Client: The target is the BnaA07g04470D protein from Brassica: MGSRANRVGERWNLMGYEEKSSVIQEEIKRVSKLPSNSVYAVHRLKVLNKINELLSVQRTLSQEKELELLFTQLSL

The starting nanobody, numbered sequentially like the target, is: EVKLVESGGGLVQPGGSLRLSCAASGSVSSLDGMGWYRQTPGKQRDLVADITKGGGTAYGDSVKGRFTISRDNTKNTVYLQMNSLKPEDTAVYYCYGARPFTPDYWGQGTQVTVSS

The two are predicted to dock like this:
Amino acid sequence: MGSRANRVGERWNLMGYEEKSSVIQEEIKRVSKLPSNSVYAVHRLKVLNKINELLSVQRTLSQEKELELLFTQLSL
Amino acid sequence: EVKLVESGGGLVQPGGSLRLSCAASGSVSSLDGMGWYRQTPGKQRDLVADITKGGGTAYGDSVKGRFTISRDNTKNTVYLQMNSLKPEDTAVYYCYGARPFTPDYWGQGTQVTVSS
């Protein structure tokens, strides 16, 4: 029982989709405060927006795989 | 946790050059963006330049062509080469680092003064 590293990446697979959506929307909000010409902000928002879109629909099996791939890429 | 330490600021004449460095230490493998902002008193921090882990770069309009950002991933260090400096470049320059799902990291800042 040590100190818990509560990184979103470590907890993602334990989250329901409502919690996943909330975490992604919070991250979109944070990154959106960065300048619109920031290359980091542009790149990050593109990935986050796609994840948010996938979370908002009834997903096919391939869309579930895409969601998990995108999250993995985001966390790296 | 990540710590950012800037160096290389100082006083320089117009037309001169400076090279800023920002060394990152701690849990640096998760940083996916680093860069430089600057701030003058009474104004918001403005983006000077940033760079992604993959090497993409962007610059503020007022510094394009004069400043170059680069990154040494083996040293977890970003650099800002500032050429053709102008009095308008006088500011505190902040290094920042970004990682997913956490607040951004900021250095303490380094003063750059361009004056005759």

Consultant: The structures are modelled, so every effect on binding is a prediction rather than a measurement.

Client: What does P100S do in the binder's CDR3?

Consultant: It is predicted to weaken binding greatly. P100 rests against target R44, while the serine variant has no reliable pose. Proline's ring restricts the backbone, so it may hold this loop in shape.

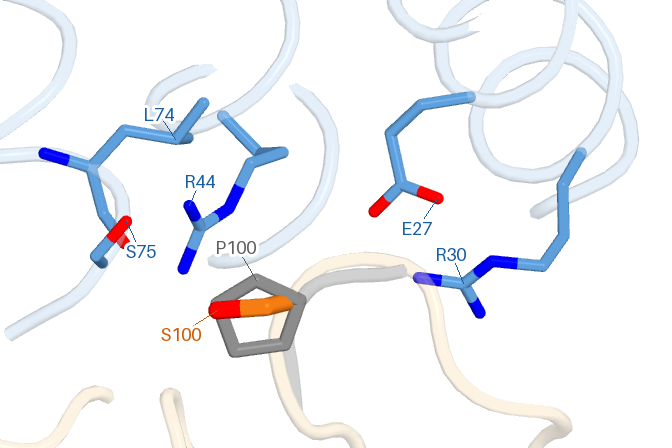
P100S overlaid on the parent's pose near target E27, R30 and R44, with the old side chain gray, the new one orange and target residues blue. Each close-up shows one of several predicted models, with close polar atoms joined by dashes; the text counts only contacts that most of the models share.

Client: And T102G, in the same loop?

Consultant: This is predicted to strengthen binding, and becomes the parent. The backbone of T102 hydrogen-bonds to target R30, whereas glycine only grazes target E27 and R30. Binder D32, however, gains a hydrogen bond to target Y40. Dropping the side chain may let the loop settle more comfortably.

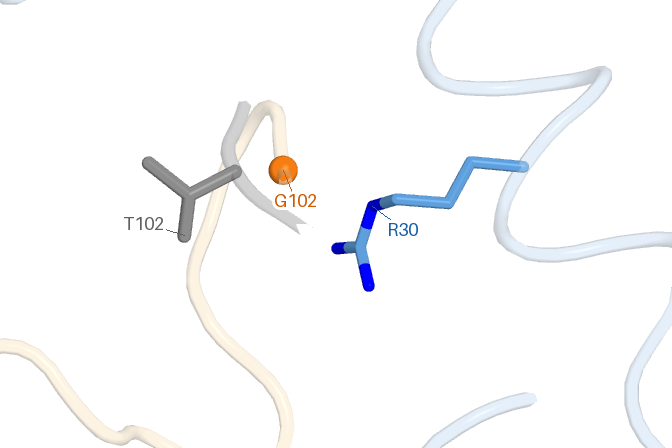
T102G beside target R30.

Client: What about a hydrophobic side chain at 100, with P100L?

Consultant: Predicted binding weakens sharply. The proline only brushes target E27, R30 and R44 in this parent, yet leucine leaves the binder without a convincing placement. That suggests loop shape matters here more than direct contact.

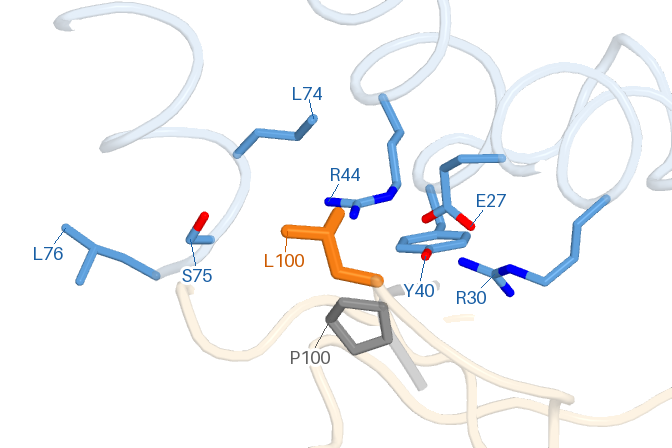
P100L overlaid on the parent's pose near target E27, R30 and R44.

Client: How does Y96P fare, at the base of CDR3?

Consultant: It is expected to weaken binding severely. Y96 lies against target L34, and with proline no dependable pose emerges. Losing the aromatic ring or distorting the strand could be responsible.

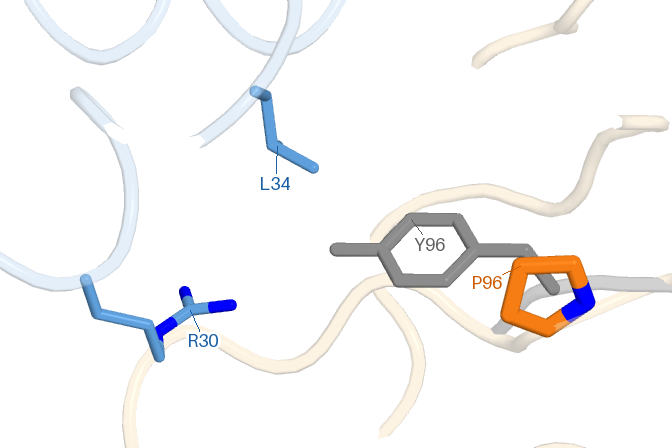
Y96P overlaid on the parent's pose near target R30 and L34.

Client: What happens with G56I in CDR2?

Consultant: Binding is predicted to strengthen, so the mutation joins T102G in the parent. Glycine hardly reaches target V39, while isoleucine sits against it. This hydrophobic contact plausibly outweighs the costs: binder R99 nears the similarly charged target R7, and target Y40 loses its hydrogen bond with binder D32 and its packing with binder T52.

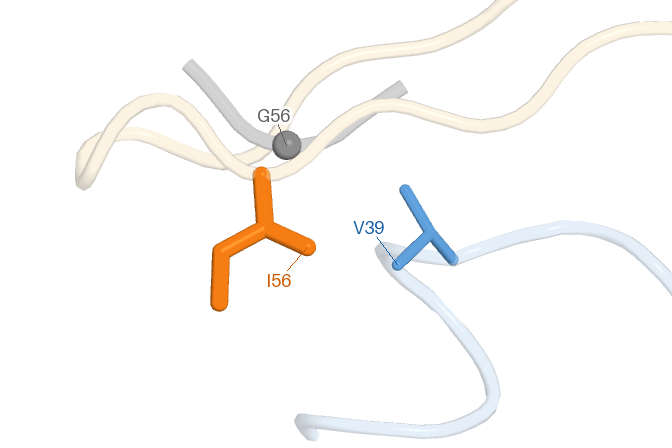
G56I beside target V39.

Client: And G33D in CDR1?

Consultant: The prediction is much weaker binding. G33 just skims target Y40, and the aspartate variant cannot be placed reliably. There may be too little room for a charged side chain.

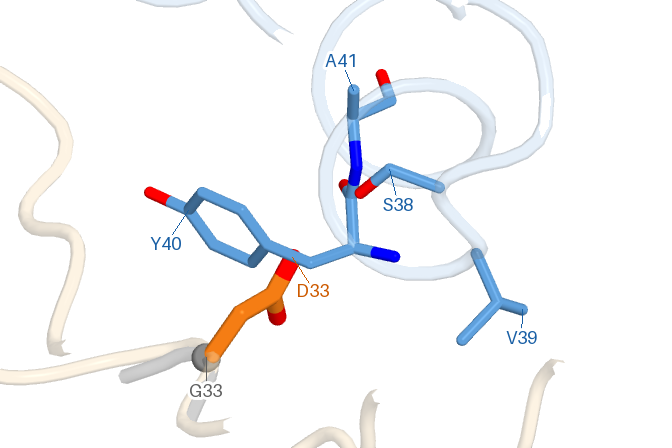
G33D overlaid on the parent's pose near target S38, V39 and Y40.

Client: What does T57S do in CDR2?

Consultant: Predicted binding is essentially unchanged, and the parent keeps threonine. Either residue only brushes target V39, so the extra methyl group seems to matter little.

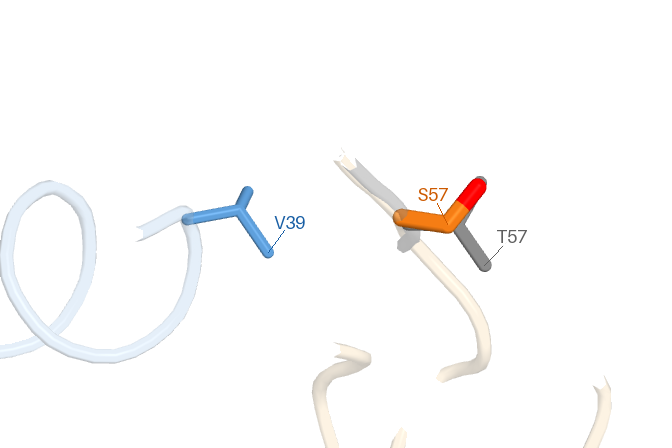
T57S beside target V39.

Client: What about D104N in CDR3?

Consultant: It is predicted to strengthen binding greatly, and is carried forward. D104 forms a salt bridge with target R30; neutral asparagine instead hydrogen-bonds to that residue's backbone and leans on target L34. The pose shifts, and binder framework residue R45 now hydrogen-bonds to the backbone of target K33 and L34 and rests on target P35.

These gains appear to outweigh the further losses: binder D32's salt bridge to target R44, and the packing of binder T52 and I56 against target V39.

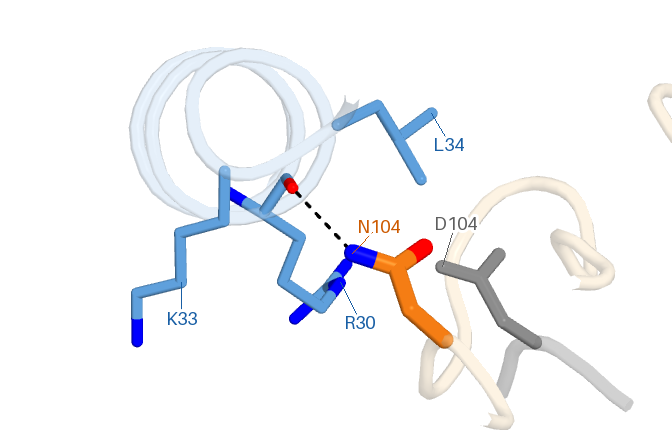
D104N with target R30, K33 and L34.

Client: From that parent, how does T52W fare in CDR2?

Consultant: It is predicted to weaken binding markedly. T52 nestles against target Y40 and L76. Tryptophan instead meets target V39 and V42 and hydrogen-bonds to the backbone of target N37. The pose moves, perhaps to accommodate the bulky ring, and binder R45 loses its hold on the target.

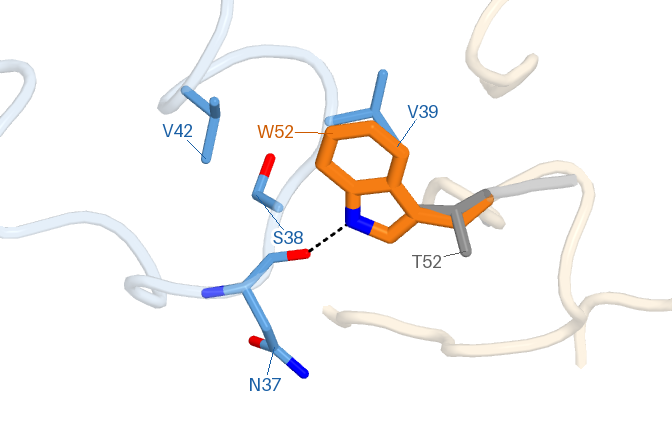
T52W near target N37, V39 and V42, with the parent overlaid on the new pose.

Client: And P100I, back in CDR3?

Consultant: Much weaker binding is expected. Proline lightly touches target E27, Y40 and R44, and isoleucine yields no trustworthy pose. As with serine and leucine, the missing backbone constraint is a likely cause.

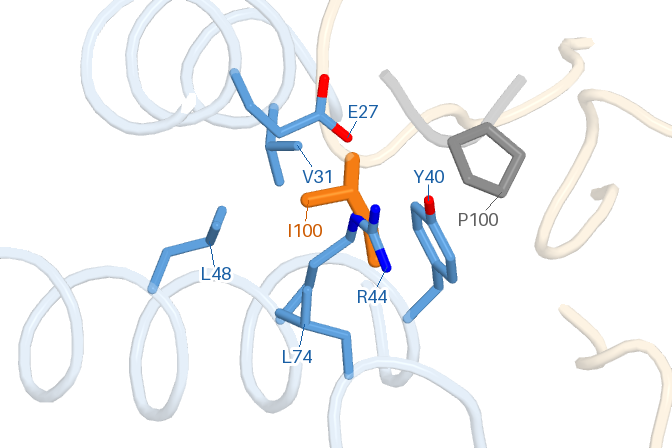
P100I overlaid on the parent's pose near target E27, Y40 and R44.

Client: What does P103M do in that loop?

Consultant: This step is predicted to weaken binding greatly. Both residues only graze target R30, so their own contacts don't explain it. Binder R99 and N104 gain hydrogen bonds to target R30, and binder F101 reaches target A5, but binder R45's contacts vanish, possibly through a change in loop shape.

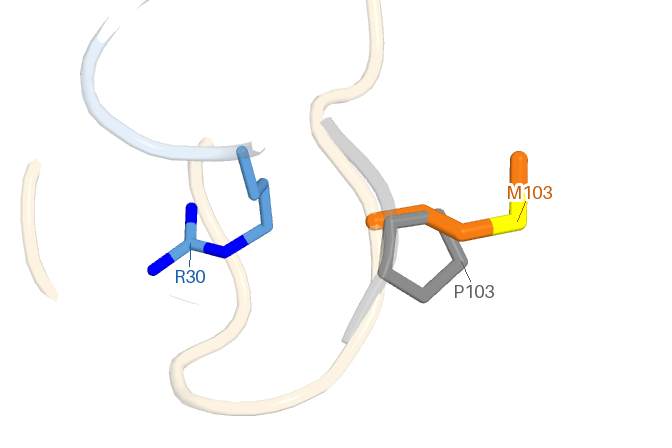
P103M beside target R30.

Client: What about F101W, also in CDR3?

Consultant: Modelled binding weakens substantially. F101 fits among target V8, V23, I24, E27, F71 and L74, with its backbone hydrogen-bonded to E27. Tryptophan keeps all this and adds a backbone hydrogen bond to target R30, but binder R45 lets go of target L34 and P35. The larger ring may seat the binder less well.

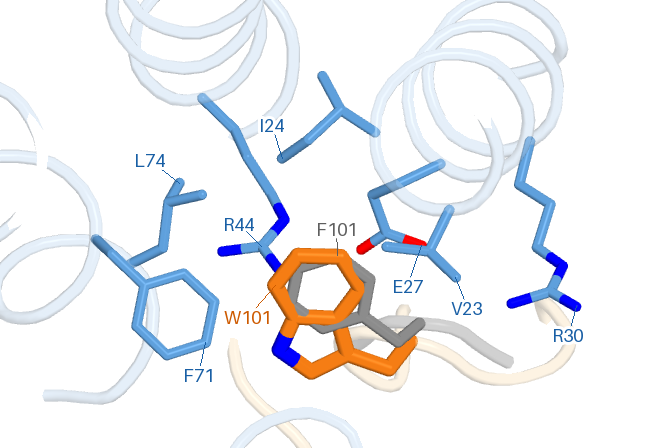
F101W among target V23, I24, E27, F71 and L74.

Client: How does D50Q in CDR2 turn out?

Consultant: It is predicted to weaken binding severely. D50 lies against target S38 and V39, hydrogen-bonding to S38 and the backbone of target V39 and Y40. With glutamine, the placement becomes uncertain. A short carboxylate suits a cluster of backbone NH groups, and a longer, neutral amide probably cannot match it.

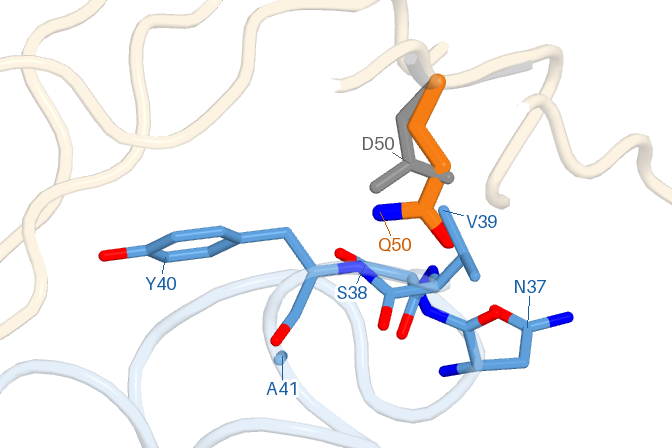
D50Q overlaid on the parent's pose near target S38, V39 and Y40.

Client: And G102S in CDR3?

Consultant: Binding is expected to weaken sharply. Serine retains glycine's backbone hydrogen bond to target R30. Binder I56 and P100 gain contact with target V39 and R44 respectively, but binder R45 disengages. Even a small side chain here may alter how the binder sits.

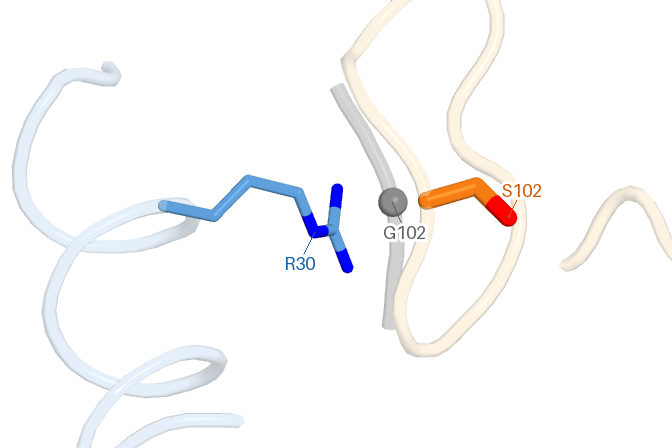
G102S beside target R30.

Client: What happens with T52I in CDR2?

Consultant: A large weakening of binding is predicted. Isoleucine keeps target Y40 but trades target L76 for V39 and H43. Binder I56 regains target V39, while binder R45 loses its contacts. Together with tryptophan, this suggests the position suits something small and polar.

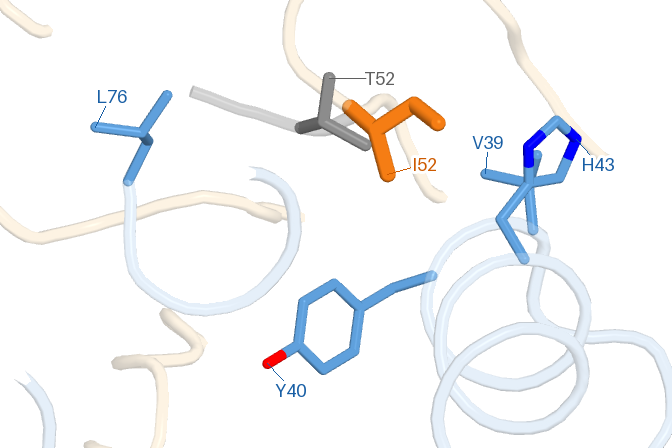
T52I among target V39, Y40, H43 and L76.

Client: What about G102D in CDR3?

Consultant: It is predicted to weaken binding greatly. Glycine's backbone bonds to target R30, and despite that nearby positive charge, aspartate gives no credible pose. Glycine also outperforms threonine and serine, so its small size or flexibility probably matters.

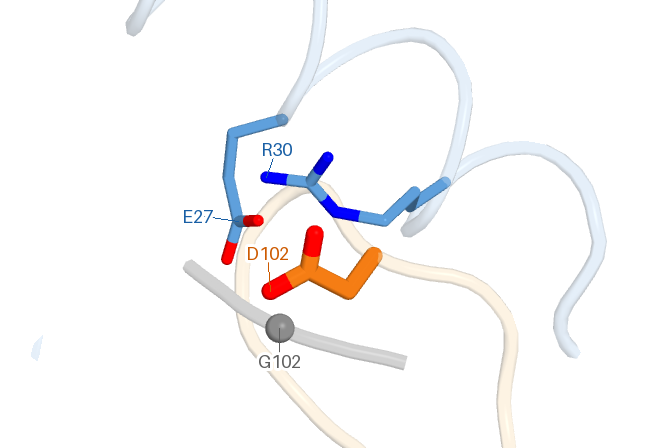
G102D overlaid on the parent's pose near target E27 and R30.

Client: And G54D in CDR2?

Consultant: Predicted binding is far weaker. G54 shares a backbone-to-backbone hydrogen bond with target L76, whereas aspartate makes no lasting contact. Binder Y96 gains a hydrogen bond to target S38, but binder R45 comes away. The turn may need a conformation that favors glycine.

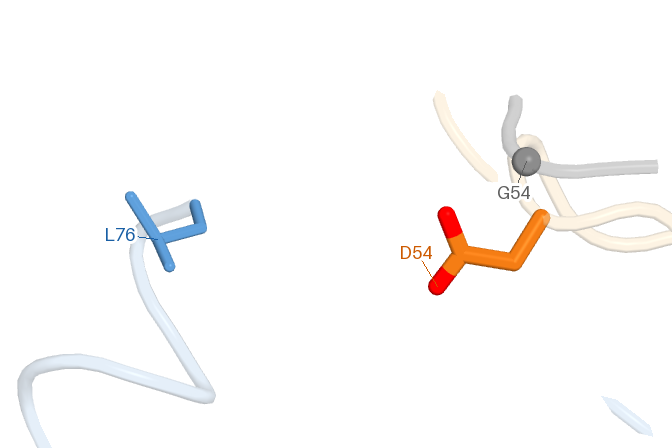
G54D near target L76.

Client: What does Y96G do in CDR3?

Consultant: This mutation is expected to weaken binding drastically. Y96 covers target L34 and P35, while glycine has no consistent contact. Binder P100 gains contact with target R44, and binder N104 with target R30, yet binder R45's contacts are lost. Since proline also fares badly here, the tyrosine ring itself seems valuable.

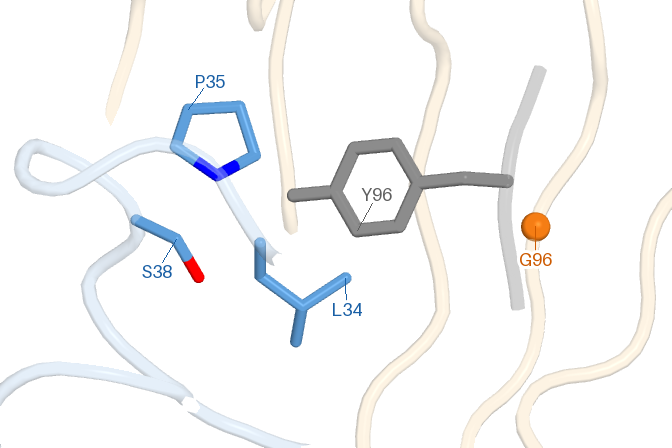
Y96G near target L34, P35 and S38.

Client: Which design comes out best overall?

Consultant: The one carrying T102G, G56I and D104N, which is predicted to bind far more strongly than the start and has a confidently modelled interface: EVKLVESGGGLVQPGGSLRLSCAASGSVSSLDGMGWYRQTPGKQRDLVADITKGGITAYGDSVKGRFTISRDNTKNTVYLQMNSLKPEDTAVYYCYGARPFGPNYWGQGTQVTVSS

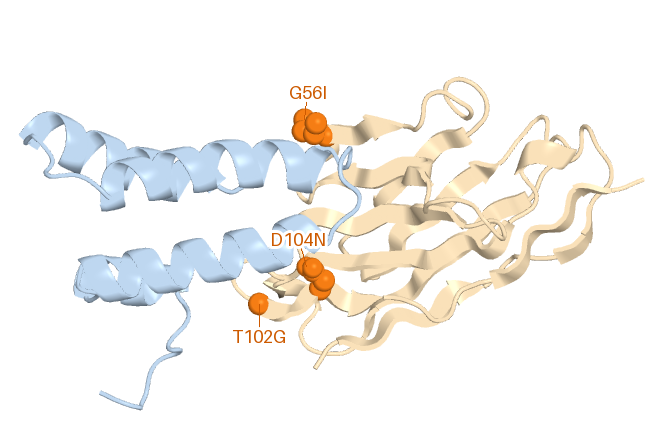
The whole final complex, with the target pale blue, the binder pale orange and side chains that differ from the start as orange spheres.

Client: So what does this target want from a binder?

Consultant: The predictions favor phenylalanine at binder position 101, in the largely hydrophobic patch around target V23, I24, F71 and L74, and aspartate at 50, hydrogen-bonding to target S38 through Y40. They also favor neutral asparagine at 104, in a pose where binder R45, Y96, N104 and W106 surround target K33 through P35. Isoleucine is preferred to glycine at binder position 56, where it ends up against target L76, as does the small, polar binder T52.

For loop shape, they favor keeping the binder's prolines at 100 and 103 and glycines at 33, 54 and 102. They disfavor extra bulk at 52 or 101 and removing the ring at 96. Be wary of new contacts that come at the expense of binder R45: every variant that loosens its hold on the target is predicted to bind much more weakly.